# Designing a nanobody against a DUF2634 domain-containing protein

The target is a DUF2634 domain-containing protein from Bacillota, and the binder is a nanobody; residues are numbered sequentially along each chain.

Target sequence: MELKLTDGKYILGSYQTPEQTDGIEETLQRVLMKLKARRGAFIPLPEYGSRLHLLNREKPSNRIAAARQYVLEALDDEKELELMTLDLLTETDGEAKLSLSFTYKGLYTVAVEAAI

Starting binder sequence: DVQLVESGGGLVQPGGSLRLSCAASGRPIIPLTMGWFRQAPGKAREFVVAINILGATGDAVSLEGRFTISRDNAKNTVYLQINSLRPEDTAVYYCASTNTITLGGNLPGLRYDYWGQGTLVTVSS

A model of the two together, with the target as the first chain:
């Protein structure tokens, strides 16, 4: 199952209220795009994206440290997020899953899971 | 704590349609992903469909697309449209919510932290 984006935004039927989740939708859209995009592939912004596609080239013992580096590198301009935890898990079918938690605006814990 | 309140259950005939609602409230809340599960008598609870705050959806393949979810972020409410109802759809339908969003779309595999009390849907034969 894939997330679908249109013009850098999901197609939504309504807007969030500012008091409840001000900026969270836009922030999550940017996070997901930055983690999915391959760093270096967008020539006008060569530092856009992540190196997560390179994790399988790392030694298994280094993969968690590399994943953390790649996530922080991809999201270094996201000032309202602080990475709290990162786990890399192997699913039953051998696929790797990246599990991240952040604080957003110092108030909310949000989690992102990604197959890689 | 987050509270989830389902409504819209009831008795319907085979081939009919029903629309369920689930409103989320409470503090603090960011319901990043909301979904529907169901439990028929004597069976395990099963995933039906979910939607994240960005509008991405995923449903159980066995339901053949008869279940459509939508979301109103301003109201923190999700809706479940159930079409072409069959007697095997008879179950208690539970709303669930989590502060987790997935890249790559494993919505059934998320751990849902908050659950409603359920609303009964009965499809008479």
């Amino acid at each position: 199952m894939e997330l679908k984006l249109t013009d850098g935004k999901y197609i939504l039927g309504s807007y969030q209220t500012p008091e409840q989740t001000d900026g969270i939708e836009e922030t999550l859209q940017r996070v997901l795009m930055k983690l999915k995009a391959r760093r270096g592939a967008f020539i006008p912004l060569p530092e856009y994206g992540s190196r997560l596609h390179l994790l399988n080239r790392e030694k298994p013992s280094n993969r968690i440290a590399a994943a953390r580096q790649y996530v922080l590198e991809a999201l270094d301009d996201e000032k309202e997020l602080e990475l709290m935890t990162l786990d890399l898990l192997t699913e039953t079918d051998g696929e790797a899953k990246l599990s991240l938690s952040f604080t957003y605006k110092g108030l909310y814990t949000v989690a992102v899971e990604a197959a890689i | 704590d987050v509270q989830l309140v389902e409504s819209g259950g009831g008795l319907v005939q085979p081939g009919g349609s029903l629309r369920l609602s689930c409103a989320a409230s409470g503090r603090p809340i960011i319901p990043l992903t909301m979904g529907w599960f169901r439990q028929a008598p004597g069976k395990a609870r099963e995933f039906v469909v979910a939607i994240n705050i960005l509008g991405a959806t995923g449903d159980a393949v066995s339901l053949e697309g008869r279940f459509t979810i939508s979301r109103d972020n301003a109201k923190n409410t999700v809706y479940l449209q159930i079409n072409s109802l069959r007697p095997e759809d008879t179950a208690v339908y539970y709303c669930a919510s989590t502060n987790t969003i997935t890249l790559g779309g494993n919505l059934p595999g998320l751990r849902y932290d908050y659950w409603g009390q359920g609303t009964l849907v009965t499809v008479s034969s």

Every structure and every outcome below is computed rather than measured, so real binding could turn out differently.

1. Does mutating G to V at position 104 of the starting design, the best design so far, weaken or strengthen the binder's association with the target? It is predicted to weaken it, so G104 stays. This residue sits in CDR3, the loop that runs along the target's strand residues 109 to 115. G104 has no steady contact with the target, and the model finds no reliable placement for the V104 design. The contacts therefore don't explain the loss.

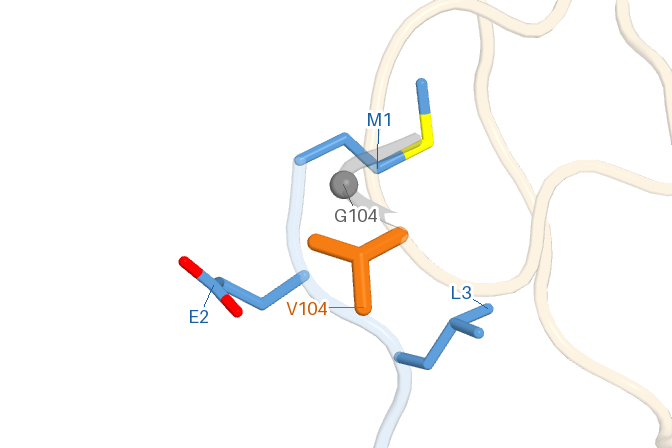
G to V at position 104, laid onto the earlier design's pose, with the old side chain in gray, the new one in orange and target residues M1, E2 and L3 in blue. Throughout, dashed lines are the polar contacts of just the one model drawn; the description keeps to bonds found in a majority of the models.

2. Imagine a binder that differs from the best design so far only by G to W at position 104. How would its affinity for the target compare? It is predicted to be lower, and G104 is kept again. W is far larger than G and aromatic, but the model can't settle on where this design sits, so no new contact can be credited or blamed. One possible reading is that the added bulk is poorly accommodated here.

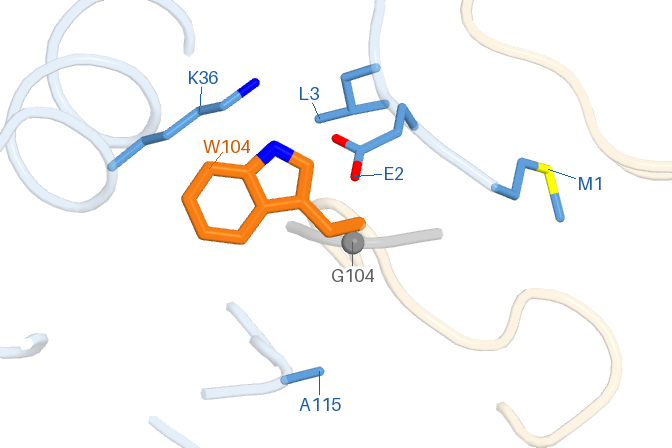
G to W at position 104, laid onto the earlier design's pose, near target residues M1, E2, L3, K36 and A115.

3. Do three mutations together, I to V at position 30, L to D at position 54 and N to R at position 99, strengthen how the binder holds onto the target? No, predicted binding gets much weaker, and none is carried forward. In the best design so far, I30 in CDR1 touches the target's T21 and Y108, while L54 in CDR2 lies against E25, L28 and Q29. In CDR3, N99's side chain hydrogen-bonds to the backbone of T109, and its backbone pairs with that of A111. The new design has no dependable pose. D54 would put a negative charge near the target's E25, which may hurt, but the three effects can't be separated.

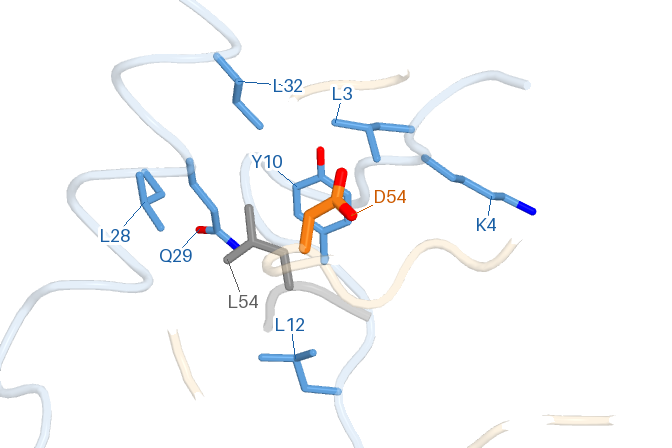
L to D at position 54, laid onto the earlier design's pose, near target residues L3, K4, Y10, L12, L28, Q29 and L32.

4. Is L to D at position 103 something I'd regret ordering, binding-wise? No, it is predicted to improve binding, and D103 joins the best design so far. That is surprising on contacts alone. L103, in CDR3, rests against the target's L32, K36 and A114 and shares a backbone hydrogen bond with E113. D103 only grazes L32, E113 and A115, the binder shifts, and I30 loses its contact with T21. The listed contacts don't account for the gain.

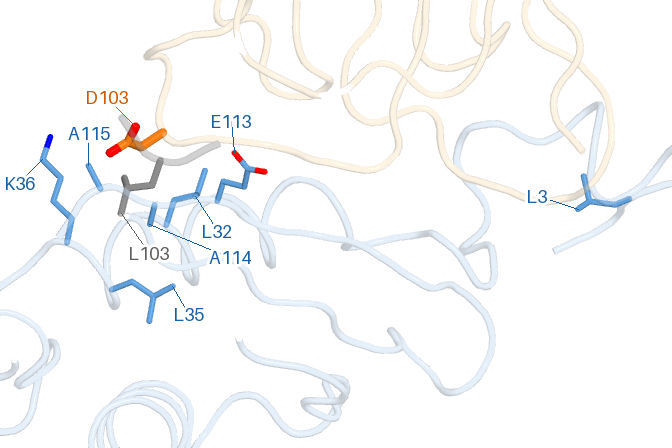
L to D at position 103, near target residues L3, L32, L35, K36, E113, A114 and A115.

5. Does mutating L to F at position 54 weaken or strengthen the binder's association with the target? The prediction is that it weakens it greatly, so L54 remains. In the best design so far, this CDR2 residue sits against the target's E25 and Q29. With F54, the modelled complex has no trustworthy arrangement. F is also hydrophobic but bulkier and aromatic, so its size or shape may be the problem.

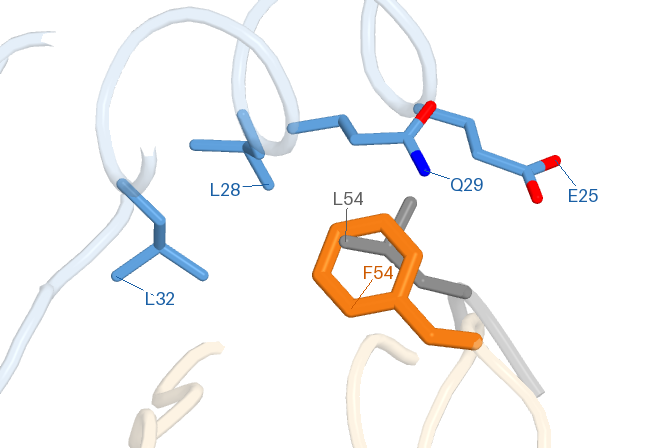
L to F at position 54, near target residues E25, L28, Q29 and L32.

6. Imagine a version of the best design so far with only T to S at position 100. How would its affinity compare? Much lower, according to the prediction, and T100 stays. This CDR3 side chain touches the target's A111 and E113. S keeps the hydroxyl but loses a methyl group, and its design can't be placed confidently. The missing methyl may cost useful packing, though that alone hardly explains so large a drop.

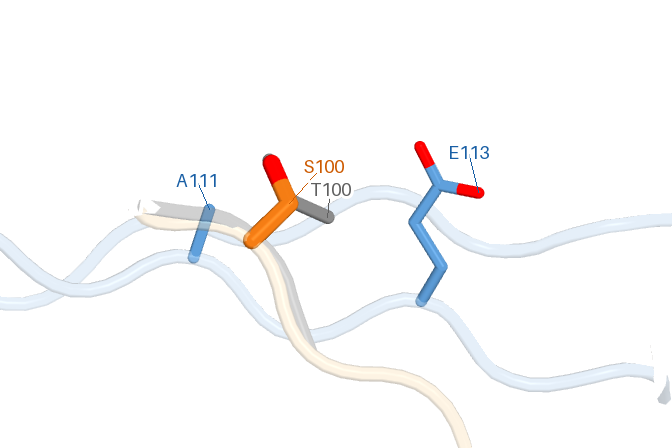
T to S at position 100, near target residues A111 and E113.

7. Do I to F at position 29, I to L at position 101 and G to V at position 104, made together, strengthen how the binder holds onto the target? Yes, predicted binding is stronger, and all three mutations are carried forward. In CDR1, I29 had no steady contact, while F29 lightly touches the target's Y108. In CDR3, L101 keeps I101's contacts with L28 and L32 and its backbone hydrogen bonds with A111 and E113, but gives up V112. V104 still has no steady contact. The pose shifts: N73, a framework residue, gains packing against E25, while T102 loses a hydrogen bond to E113's backbone. V104 alone was predicted to be harmful in the starting design, so the gain belongs to the combination, not to any one mutation.

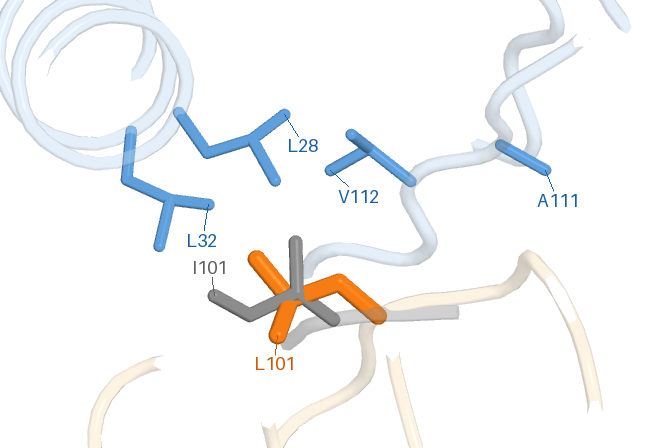
I to L at position 101, near target residues L28, L32, A111 and V112.

8. Are I to K at position 53, D to E at position 103 and L to N at position 110, ordered as a set, something I'd regret, binding-wise? Probably; predicted binding gets far worse, and the best design so far is unchanged. I53 in CDR2 sits against the target's E25, D103 lightly touches E113 and A115, and L110 lightly touches E113. K53 could in principle attract E25, but the model offers no reliable pose to show it doing so. Two hydrophobic residues become polar here, which may matter, but the set can't be untangled.

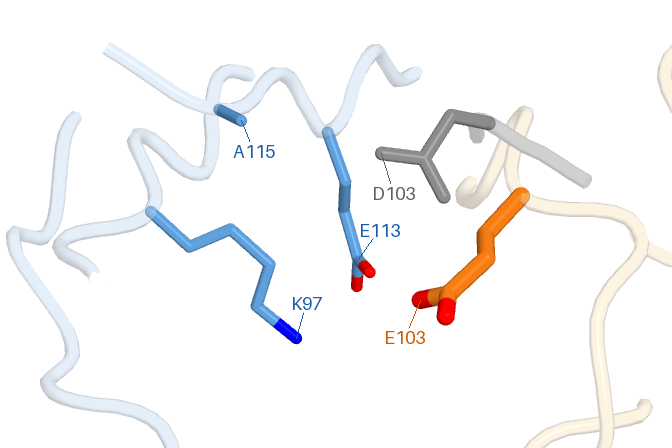
D to E at position 103, laid onto the earlier design's pose, near target residues K97, E113 and A115.

9. Does combining F to A at position 29, I to G at position 30 and I to M at position 53 weaken or strengthen the association? It is predicted to weaken it severely, and all three are dropped. F29 lightly touches the target's Y108, I30 lies against I24 and Y108, and I53 meets E25. The changed design has no settled pose. A29 and G30 strip away much hydrophobic surface, a plausible cause, but no mutation here is tested alone.

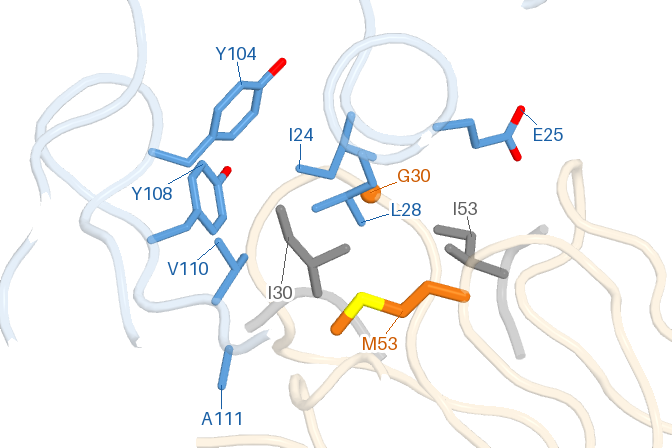
I to G at position 30 and I to M at position 53, laid onto the earlier design's pose, near target residues I24, E25, L28, Y104, Y108, V110 and A111.

10. Imagine the best design so far with only D to P at position 103. How would its affinity compare? The prediction is much lower, so D103 stays. D103 makes only light contact with the target's E113 and A115, so lost contacts are a thin explanation. P removes the negative charge and stiffens the backbone, either of which may disturb CDR3; the model gives no confident placement to check.

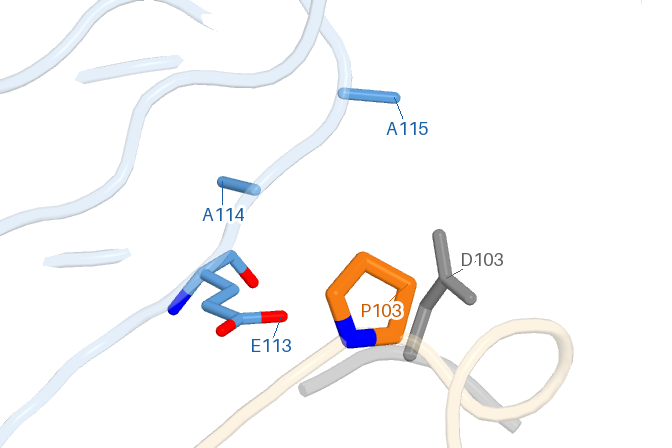
D to P at position 103, laid onto the earlier design's pose, near target residues E113, A114 and A115.

11. Does L to Y at position 54 strengthen how the binder holds onto the target? No, predicted binding becomes far weaker, and L54 is kept. L54 still sits against the target's E25 and Q29, and the Y54 design has no dependable pose. Like F, Y is a large aromatic residue, and its added hydroxyl brings no predicted rescue. Excess size remains a reasonable inference.

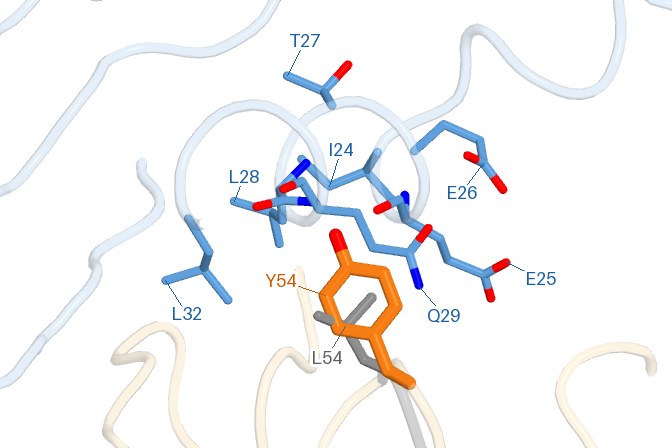
L to Y at position 54, laid onto the earlier design's pose, near target residues I24, E25, E26, T27, L28, Q29 and L32.

12. Is N to W at position 99 something I'd regret ordering, binding-wise? Probably; predicted binding gets worse, and N99 stays. Here the new pose is clear. W99 lies against the target's T109 and V110 and keeps the backbone hydrogen bond with A111, but it loses N99's side-chain hydrogen bond to T109's backbone. The extra packing apparently doesn't repay that lost polar contact.

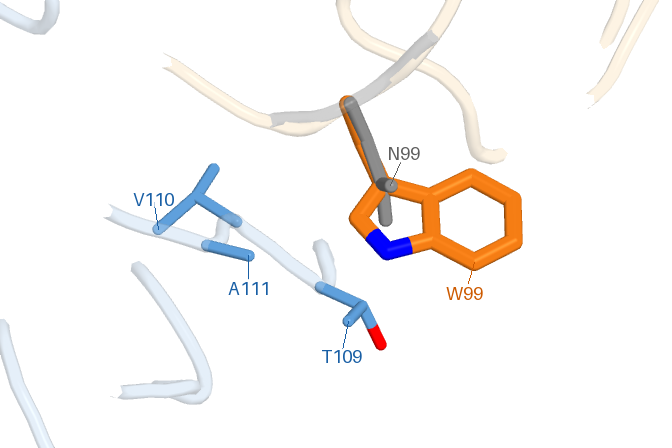
N to W at position 99, with the old binder laid onto the new pose, near target residues T109, V110 and A111.

13. Does L to N at position 54 weaken or strengthen the binder's association with the target? It is predicted to weaken it greatly, and L54 holds its place. N54 does form a hydrogen bond with the target's E25 while still touching it, but contact with Q29 is gone. The pose shifts too: T102 gains a hydrogen bond to E113's backbone, N73 loses both its hydrogen bond and its packing with E25, and T100 loses E113. One new polar contact seems a poor trade for these losses.

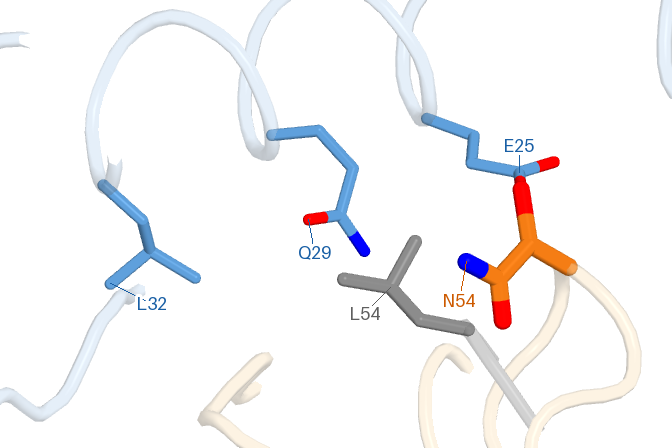
L to N at position 54, near target residues E25, Q29 and L32.

14. Imagine the best design so far with only P to T at position 28. How would its affinity compare? It is predicted to be higher, and T28 is carried forward. P28, in CDR1, touches the target's L107 and Y108; T28 keeps only L107. N73 also loses its packing against E25. Fewer contacts with stronger predicted binding means the contacts don't explain this improvement.

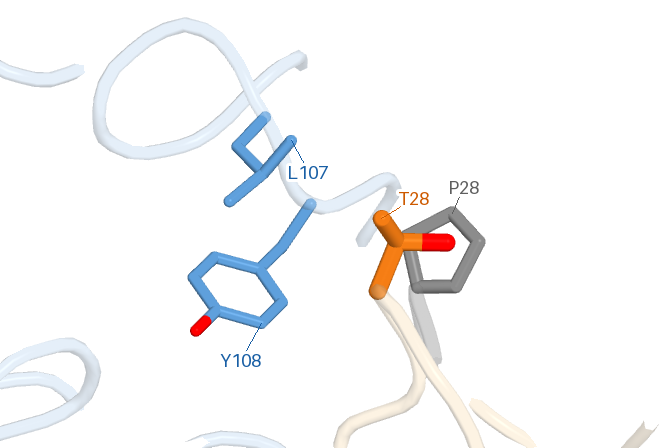
P to T at position 28, with the old binder laid onto the new pose, near target residues L107 and Y108.

15. Do T to S at position 28, L to N at position 54 and L to I at position 101 together strengthen how the binder holds onto the target? No, predicted binding gets much weaker, and none is kept. S28 swaps contact with the target's L107 for a light touch on Y108, and N54 retains only a faint contact with E25. I101 regains V112 while keeping L101's other contacts. After a shift in pose, T102 hydrogen-bonds to E113's backbone and D103 forms a salt bridge with K36, yet these gains don't rescue the design. N54 alone was already predicted to be very harmful, so it may contribute heavily here.

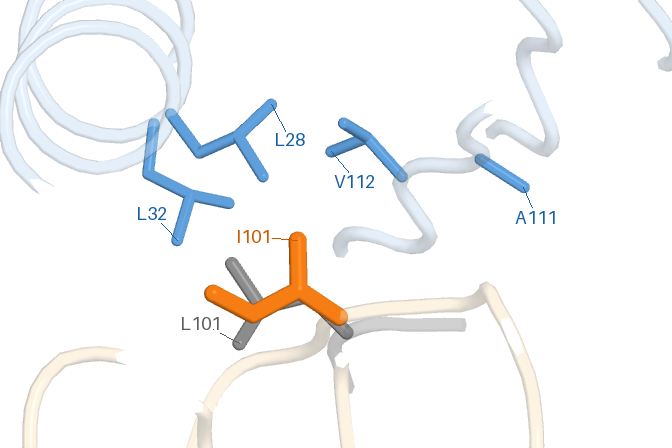
L to I at position 101, near target residues L28, L32, A111 and V112.

16. Is the set of F to P at position 29, I to E at position 30 and L to Q at position 54 something I'd regret ordering, binding-wise? Probably; predicted binding is far worse, and the best design so far stands. F29 lightly touches the target's Y108, I30 lies against T21 and Y108, and L54 meets E25 and Q29. The new design has no reliable pose. E30 and Q54 replace hydrophobic side chains with a charged and a polar one, a likely handicap, but their shares can't be divided.

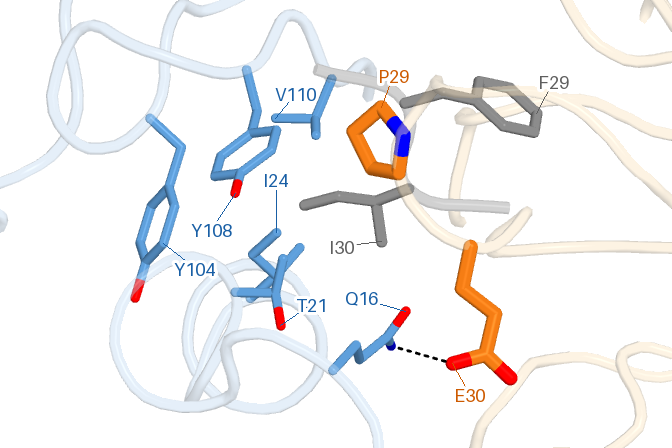
F to P at position 29 and I to E at position 30, near target residues Q16, T21, I24, Y104, Y108 and V110.

The overall best is the design that gained T28, which also carries F29, L101, D103 and V104. It is predicted to bind far more strongly than the starting design.

Final binder sequence: DVQLVESGGGLVQPGGSLRLSCAASGRTFIPLTMGWFRQAPGKAREFVVAINILGATGDAVSLEGRFTISRDNAKNTVYLQINSLRPEDTAVYYCASTNTLTDVGNLPGLRYDYWGQGTLVTVSS

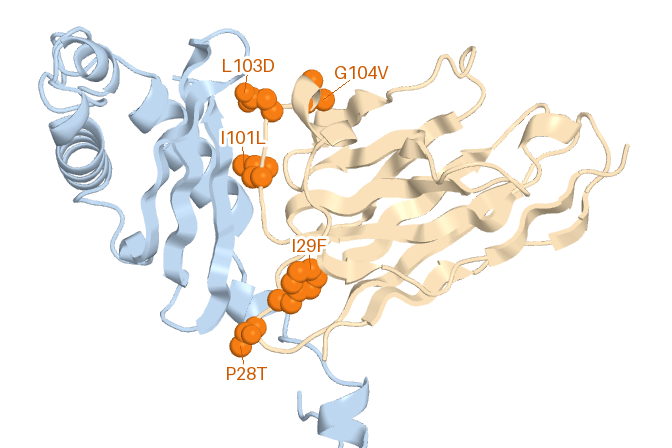
The whole final complex, with the target in pale blue, the binder in pale orange and the side chains that differ from the start as orange spheres.

What does this target want from a binder? The predictions favor a hydrophobic patch facing its helices, joined to a CDR3 that pairs with its strand. L54 is the clearest case: beside the target's E25 and Q29, a mid-sized aliphatic side chain is favored, while F, Y and N each fail alone, and D and Q fail in sets. I30, I53 and L32 also supply hydrophobic contact, though L32 is never varied and changes at 30 and 53 are tested only in groups.

In CDR3, keep N99 for its polar link to T109's backbone; W is predicted to be worse. Keep T100, since even S is costly. At 101, an aliphatic residue that contacts L28 and L32 fits, but L and I are never compared alone. At 103, D is favored over L and P, for reasons the contacts don't reveal. At 104, judge V in context: it is unfavorable alone in the starting design, yet present in the best one. At 28, T is favored over P. Leave N73 its hydrogen bond to E25. Above all, avoid trading the hydrophobic contact at 54 for polarity or aromatic bulk, and don't assume that more contacts mean stronger predicted binding.